The target was a phosphopantetheine-binding protein from Streptomyces.

Target sequence: MDDRSLFTDAPAVPALDETEAAVVRLWEEALQVRPLGRDDNFFEMGGTSMLAVRICGGVERLLGFRPTADQVFDTDTLAEFAALVRAAAPVAAPALVRAA

Starting antibody Fv, numbered sequentially along each chain: VH: DVQLQESGPSLVKPSQTLSLTCSVTGDSIRSYRWSWIRKFPGNRLEYMGYVGPSGSAVYNPSLKSRISITRDTSKNQYYLDLNSVTTEDTATYYCANRPGYYWGQGTLVTVSA VL: DIVLTQSPATLSVTPGNSVSLSCRASQSVRILVHWYQQKSHESPRLLIKYGFFSVSGIPSRFRGRGRGTRFRLSINSVETEDFGMYFCQQRFGGRYTFGGGTKLEIK

Computed backbone of the complex, before any changes:
């Protein structure tokens, strides 16, 4: 796990909501860079095409839909990618919290 | 379509603060990185800095002591302030979104006594 | 600071021929190079992002390649609208420096 300072002098700006926080964890795991934040760019923090595919799989496991790798490439910041994820996510049952 | 338009003075005296506005239409400034870039006489480009979705700014270290980039999301505008200008700050100033994806038309600022 | 050296400074070409523009970085910037075009009296426009990724609306005759310290922009079958300045920009470490440019002109 690499330190953020190897990639940028800019501070990590904390996630705004639970969707961004989940995306931060997926990016950190795929990129092996920590901490990451909502203003960060995927490629500038060490992203590759293969790592984008891994992130898409991670989103699928957590939220039940799979974004495209192009949606990772074409978003400038983590916050922008998280907004795409938020807008595209199905109205899913609360998988981690029992309704009853 | 995203459109960016620079506005501000075309002439600034040495030692004063250069202040420019970028007005953005077609998208919200909350979601992207928004940049200032300048082009000197002789076609040399210099990246000045950006403001991110958070409202936090990141600056070119060579300018860090005298630059400020801020935004006003209610007006959908972001701003450049460059303090203590000299004649070497004479350039065409561009605003740009997604670090250079879309650019404004540019505004020439001359620093002269 | 990471210095980008573009070569040649000027490249004269007859339309229909192909060209390759060079950008060399003083240290590795991985794939983090963008290419911009600026025609006379126009603003720059992004052609290629992050080494080789396409940009929507840019003709496929523009292709980028390279990683590390050596990057190239290829223009297959140059068209008359392609003449102008070309700049590379590196984006490593959040410090986005530009190369000095290559002028592409009619032969």
């Amino acid at each position: 796990m690499d330190d953020r300072s190897l990639f940028t002098d800019a501070p990590a700006v904390p996630a705004l909501d639970e969707t961004e926080a989940a995306v931060v964890r997926l990016w950190e795991e795929a990129l092996q860079v920590r901490p990451l934040g909502r203003d960060d760019n995927f490629f500038e923090m060490g992203g590759t095409s293969m790592l984008a595919v891994r992130i898409c799989g991670g989103v699928e496991r957590l939220l039940g839909f799979r974004p495209t790798a192009d949606q990772v490439f074409d978003t400038d910041t983590l916050a922008e990618f998280a907004a795409l994820v938020r807008a595209a996510a199905p109205v899913a049952a609360p998988a981690l919290v029992r309704a009853a | 379509d995203v459109q960016l338009q620079e506005s501000g003075p075309s002439l600034v005296k040495p030692s004063q603060t250069l202040s420019l506005t970028c007005s953005v239409t077609g998208d919200s400034i909350r979601s992207y990185r928004w940049s200032w870039i300048r082009k000197f006489p002789g076609n040399r480009l210099e990246y000045m800095g950006y403001v991110g979705p958070s409202g936090s700014a990141v600056y070119n270290p060579s300018l860090k002591s005298r630059i400020s980039i801020t935004r006003d999301t209610s007006k959908n505008q972001y701003y450049l302030d460059l303090n203590s200008v000299t004649t070497e700050d004479t350039a065409t100033y561009y605003c740009a979104n997604r670090p250079g994806y879309y650019w404004g038309q540019g505004t020439l600022v001359t620093v002269s006594a | 600071d990471i210095v980008l050296t573009q070569s040649p400074a000027t490249l004269s070409v007859t339309p229909g021929n192909s060209v390759s523009l060079s950008c060399r970085a003083s240290q590795s910037v991985r794939i983090l190079v963008h290419w911009y075009q600026q025609k006379s009296h126009e603003s720059p426009r992004l052609l290629i992002k992050y080494g080789f990724f396409s940009v929507s609306g840019i003709p496929s005759r523009f292709r980028g390649r390279g990683r590390g310290t050596r990057f190239r922009l290829s223009i297959n079958s140059v068209e008359t609208e392609d003449f102008g300045m070309y700049f590379c920009q590196q984006r490593f470490g959040g410090r986005y420096t530009f190369g000095g440019g290559t002028k592409l002109e009619i032969k």

All structures and binding effects described here were computed, and none was measured in a laboratory.

## Trial 1

Changing heavy-chain serine 56 to asparagine and light-chain glycine 93 to arginine gave tighter computed binding than the starting design. Gly93 had offered only a backbone hydrogen bond to target Phe7. Arg93 packed against that residue, hydrogen-bonded to the Ser5 and Leu6 backbone and formed a salt bridge with Asp9. Position 56 remained peripheral, so the arginine probably mattered more. Both substitutions entered the template, the best design so far.

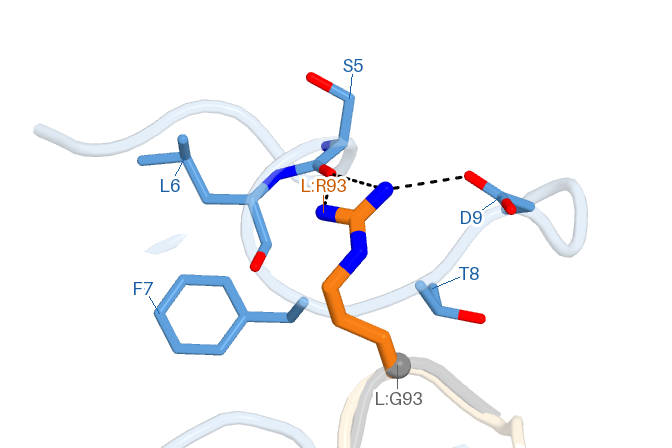
Light-chain glycine 93 to arginine beside target Ser5 to Asp9, with the old side chain gray, the new orange and the target blue. Only one of the repeated predictions is pictured each time, with dashes for its possible hydrogen bonds; a bond that most other predictions lack is treated as absent in the text.

## Trial 2

Heavy-chain tyrosine 32 to serine and serine 54 to leucine, with light-chain leucine 32 to tyrosine, left the template a large predicted advantage. No reliable complex emerged. Leucine could not replace the Ser54 hydroxyl's bond to target Asp39, and tyrosine may have crowded target Phe43 and Glu44.

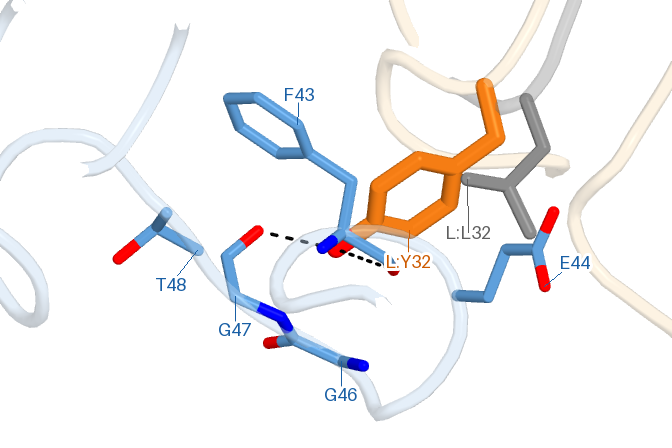
Light-chain leucine 32 to tyrosine near target Phe43 and Glu44.

## Trial 3

With heavy-chain arginine 33 changed to proline and arginine 98 to threonine, predicted affinity fell sharply. Arg33 had paired with target Glu44 and Asp76, and Arg98 with Glu80. Neither replacement kept a stable contact with this acidic surface, and their separate costs were unresolved.

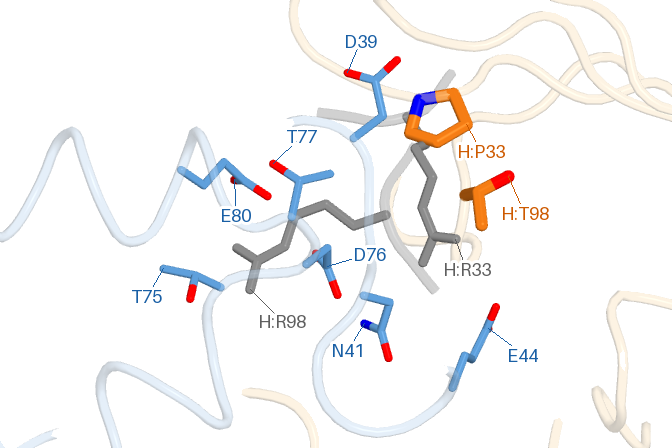
Heavy-chain arginine 33 to proline and arginine 98 to threonine near target Glu44, Asp76 and Glu80.

## Trial 4

Heavy-chain tyrosine 32 to phenylalanine and proline 53 to valine, with light-chain tyrosine 50 to histidine, made a less potent binder in the model. Val53 lost proline's packing against target Asp39, Thr77 and Ala79, while His50 lost the hydrogen bonds to target Asn41 and Glu44. Heavy-chain Arg33 also exchanged its acidic partners for Asp39, suggesting a wider disturbance.

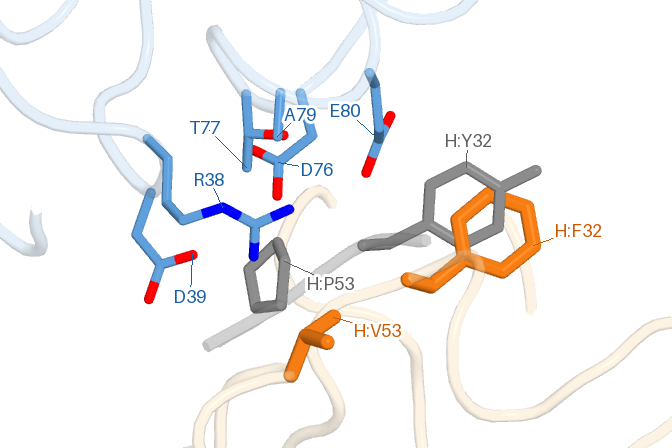
Heavy-chain proline 53 to valine and tyrosine 32 to phenylalanine near target Asp39, Thr77 and Glu80.

## Trial 5

Heavy-chain tyrosine 32 to histidine, with light-chain lysine 49 to tryptophan and tyrosine 96 to asparagine, was predicted to bind far more weakly than the template. The complex could not be placed with confidence. Tryptophan put neutral bulk where Lys49 had paired with target Asp74, and asparagine was perhaps too short to reach target Glu44.

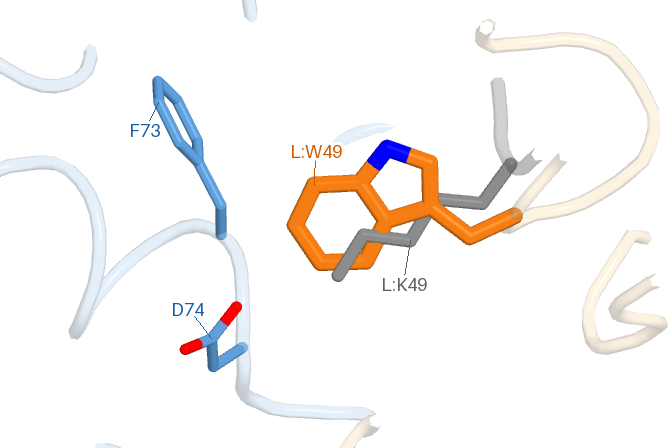
Light-chain lysine 49 to tryptophan beside target Phe73 and Asp74.

## Trial 6

For heavy-chain tyrosine 32 to phenylalanine, with light-chain tyrosine 50 to asparagine and tyrosine 96 to serine, computed binding was weaker. Phe32 still rested on target Glu80, and Asn50 on target Phe43. However, both light-chain positions lost their hydrogen bonds, and Ser96 made no lasting contact, suggesting that the smaller side chains lacked reach around target Glu44.

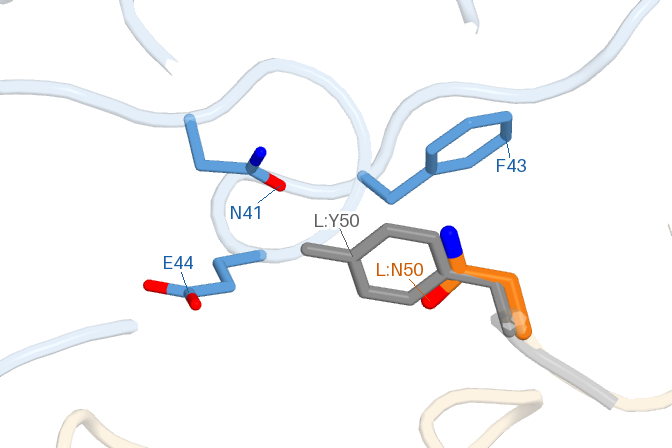
Light-chain tyrosine 50 to asparagine near target Asn41, Phe43 and Glu44.

## Trial 7

Against heavy-chain serine 54 to glutamate, arginine 98 to histidine and light-chain tyrosine 50 to arginine, the template held a wide predicted lead. No dependable binding arrangement was found. Repulsion between the new glutamate and target Asp39 was one possible cause, and loss of the ring against target Phe43 another.

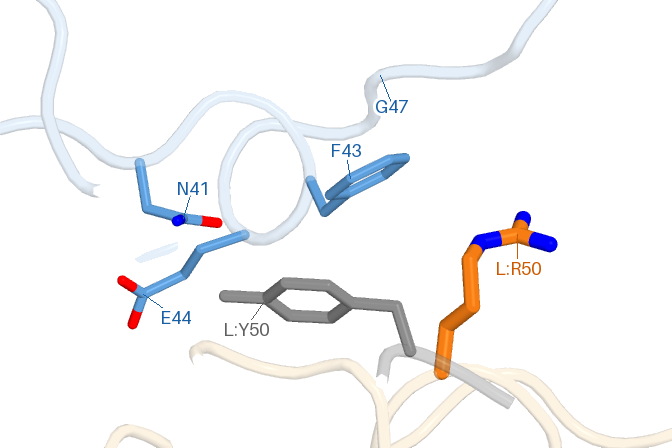
Light-chain tyrosine 50 to arginine near target Asn41, Phe43 and Glu44.

## Trial 8

When heavy-chain tyrosine 32 became histidine and arginine 33 became phenylalanine, modelled affinity fell. The antibody docked differently, with Phe33 against target Leu84 and His32 grazing target Gln71. Losing the salt bridges to target Glu44 and Asp76 may have released the original orientation.

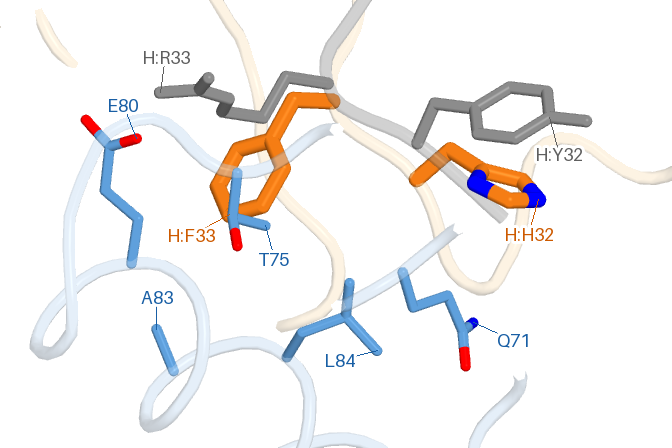
Heavy-chain arginine 33 to phenylalanine and tyrosine 32 to histidine near target Gln71 and Leu84, with the old binder overlaid on the new pose.

## Trial 9

Heavy-chain arginine 98 to glycine and proline 99 to leucine, with light-chain phenylalanine 53 to isoleucine, made a more potent binder in the model. Gly98 gave up the salt bridge to target Glu80, but Leu99 extended proline's packing on target Asp76 to include Asp74. Ile53 preserved the hydrophobic contact with target Phe43 and Phe73. Glycine's flexibility may have helped the CDR-H3 loop settle, although no substitution was isolated. All three joined the template.

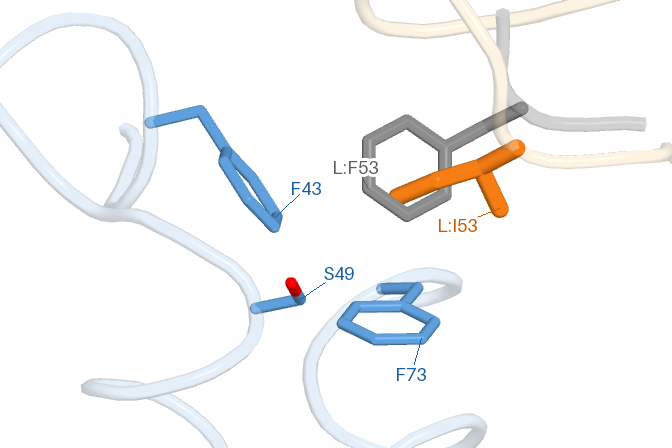
Light-chain phenylalanine 53 to isoleucine beside target Phe43 and Phe73.

## Trial 10

Heavy-chain arginine 30 to threonine and tyrosine 32 to lysine, with light-chain isoleucine 31 to asparagine, was predicted to be roughly equivalent to the template. Lys32 added a salt bridge to target Glu80, possibly offsetting the packing that Asn31 lost on target Phe43. Heavy-chain position 30 stayed out of steady contact. The template was kept.

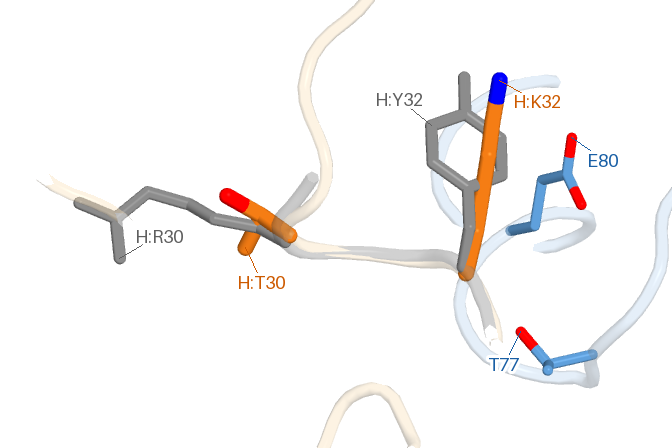
Heavy-chain tyrosine 32 to lysine and arginine 30 to threonine, with target Thr77 and Glu80.

## Trial 11

Computed binding for heavy-chain arginine 33 to glutamine with light-chain tyrosine 50 to arginine was much weaker. Neutral Gln33 still touched target Asp76 but lost the Glu44 salt bridge and the bond to the Asp39 backbone. Arg50 traded its hydrogen bond from target Asn41 to the Phe73 backbone, while neighboring light-chain residues lost packing on Phe43 and Phe73. Either substitution could have been responsible.

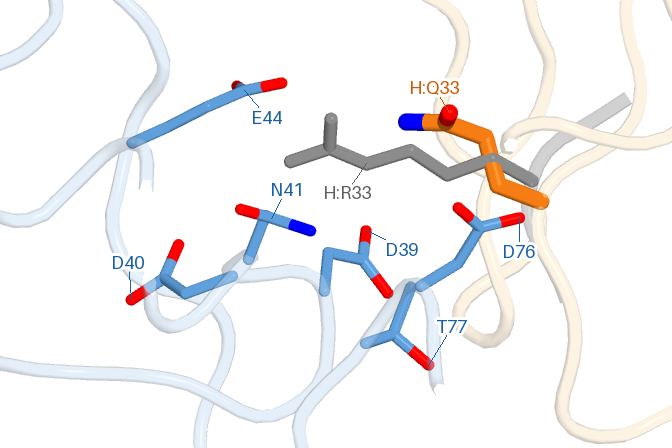
Heavy-chain arginine 33 to glutamine near target Asp39, Glu44 and Asp76.

## Trial 12

Heavy-chain serine 31 to asparagine with light-chain lysine 49 to threonine roughly tied the template in predicted binding and was not retained. Asn31 kept the backbone hydrogen bond to target Thr77. Thr49 lost lysine's contacts with target Phe73 and Asp74, so that salt bridge appeared dispensable here.

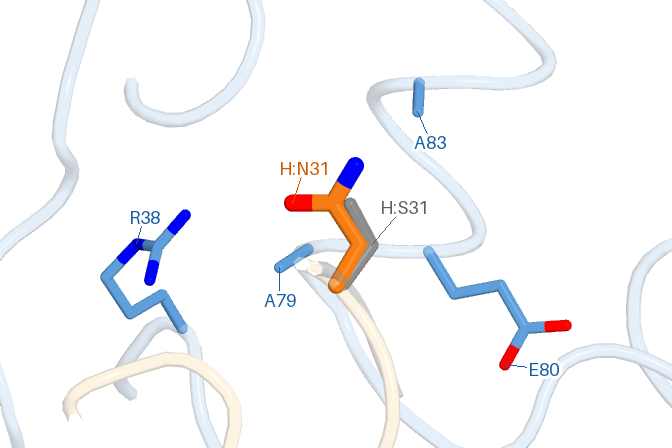
Heavy-chain serine 31 to asparagine near target Ala79 and Glu80.

## Trial 13

With heavy-chain serine 54 changed to alanine and light-chain arginine 93 to glutamate, predicted affinity dropped steeply. Ala54 still packed on target Val13 but no longer hydrogen-bonded to Asp39. Glu93 only brushed target Leu6 and Phe7, and its charge probably opposed Asp9, arginine's former partner.

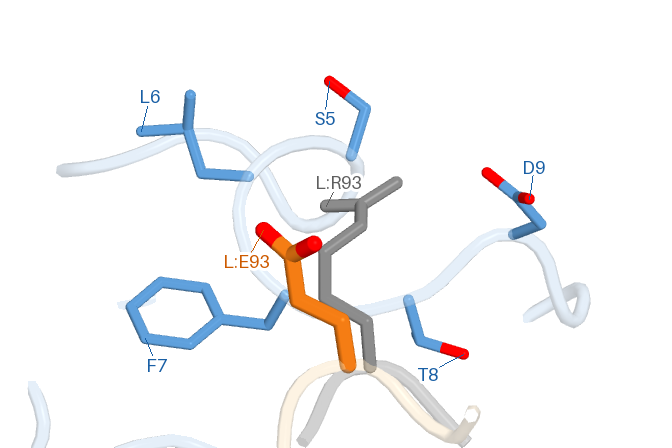
Light-chain arginine 93 to glutamate beside target Ser5 to Asp9.

## Trial 14

Light-chain tyrosine 50 to phenylalanine and arginine 93 to tyrosine left the modelled binder about equally potent, and the template stood. Phe50 stayed against target Phe43 without bonding to Asn41, suggesting that the ring mattered more than the hydroxyl. Tyr93 lay along target Ser5 to Asp9 and hydrogen-bonded to the backbone there, apparently compensating for the lost salt bridge.

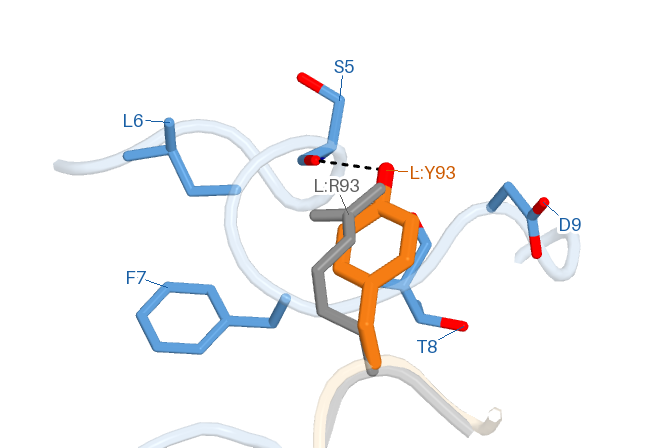
Light-chain arginine 93 to tyrosine beside target Ser5 to Asp9.

## Trial 15

Heavy-chain serine 31 to aspartate, proline 53 to glycine and valine 58 to alanine gave about the template's predicted strength and were not adopted. Asp31 exchanged contacts with target Thr77 and Glu80 for a salt bridge to Arg38. Gly53 lost proline's packing but made backbone hydrogen bonds to target Arg38 and Asp39, perhaps balancing the loss. Val58 had only skimmed target Ala10.

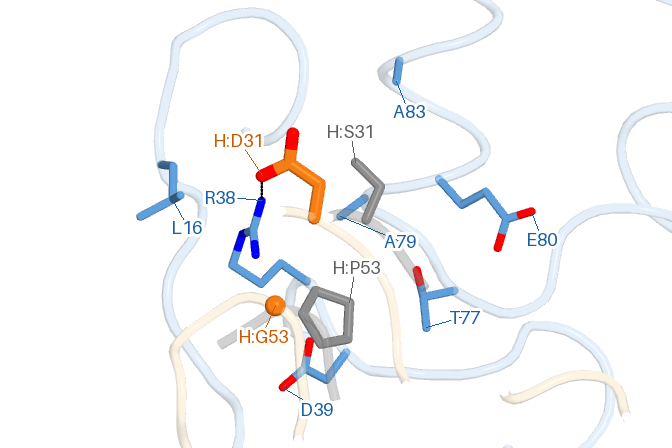
Heavy-chain serine 31 to aspartate and proline 53 to glycine near target Arg38 and Asp39.

## Trial 16

Computed binding was essentially unaltered by heavy-chain tyrosine 32 to alanine, glycine 98 to alanine and light-chain arginine 91 to serine. Ala32 largely gave up the packing on target Glu80, which thus seemed expendable. Positions 98 and 91 remained marginal to target Asp76 and Glu44, respectively. The template was kept.

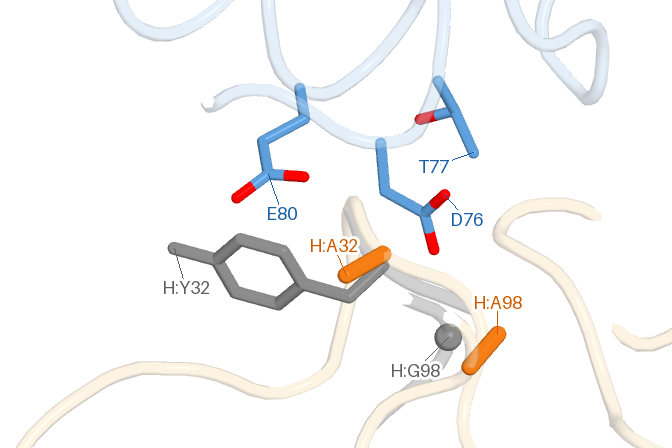
Heavy-chain tyrosine 32 to alanine and glycine 98 to alanine near target Asp76 and Glu80.

## What the predictions favored

The best design came from trial 9, with far stronger predicted binding than the start and a confidently modelled interface. It carried heavy-chain Asn56, Gly98 and Leu99, and light-chain Ile53 and Arg93.

Final sequence: VH: DVQLQESGPSLVKPSQTLSLTCSVTGDSIRSYRWSWIRKFPGNRLEYMGYVGPSGNAVYNPSLKSRISITRDTSKNQYYLDLNSVTTEDTATYYCANGLGYYWGQGTLVTVSA VL: DIVLTQSPATLSVTPGNSVSLSCRASQSVRILVHWYQQKSHESPRLLIKYGFISVSGIPSRFRGRGRGTRFRLSINSVETEDFGMYFCQQRFRGRYTFGGGTKLEIK

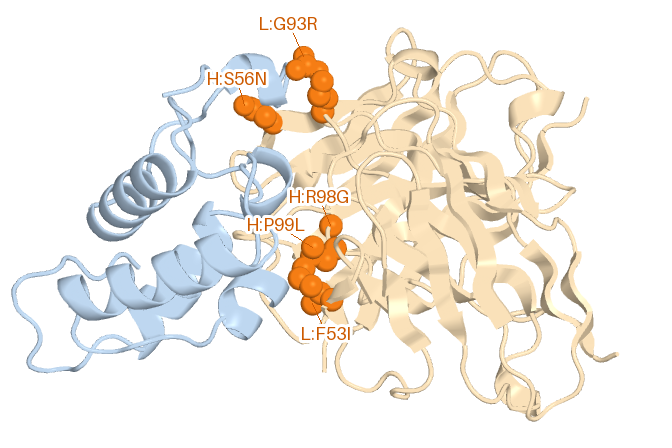
The final complex, with the target pale blue, the binder pale orange and the substituted side chains as orange spheres.

Substitutions were always tested in groups, so these preferences remained inferences. On the heavy chain, the predictions favored Arg33 facing target Glu44 and Asp76, a small hydrogen-bonding Ser54 at Asp39, and a small residue 98 beside Leu99 over Asp74 and Asp76. On the light chain, they favored arginine or tyrosine at 93 along target Ser5 to Asp9, tyrosine or phenylalanine at 50 against Phe43, hydrophobic Ile53 at Phe43 and Phe73, and Tyr96 reaching Glu44.

Heavy-chain positions 31 and 32 tolerated varied side chains. The predictions disfavored combinations that removed heavy-chain Arg33, replaced light-chain Tyr50 or Tyr96 with smaller polar residues, put arginine at light-chain 50, or set glutamate beside target Asp9 or Asp39.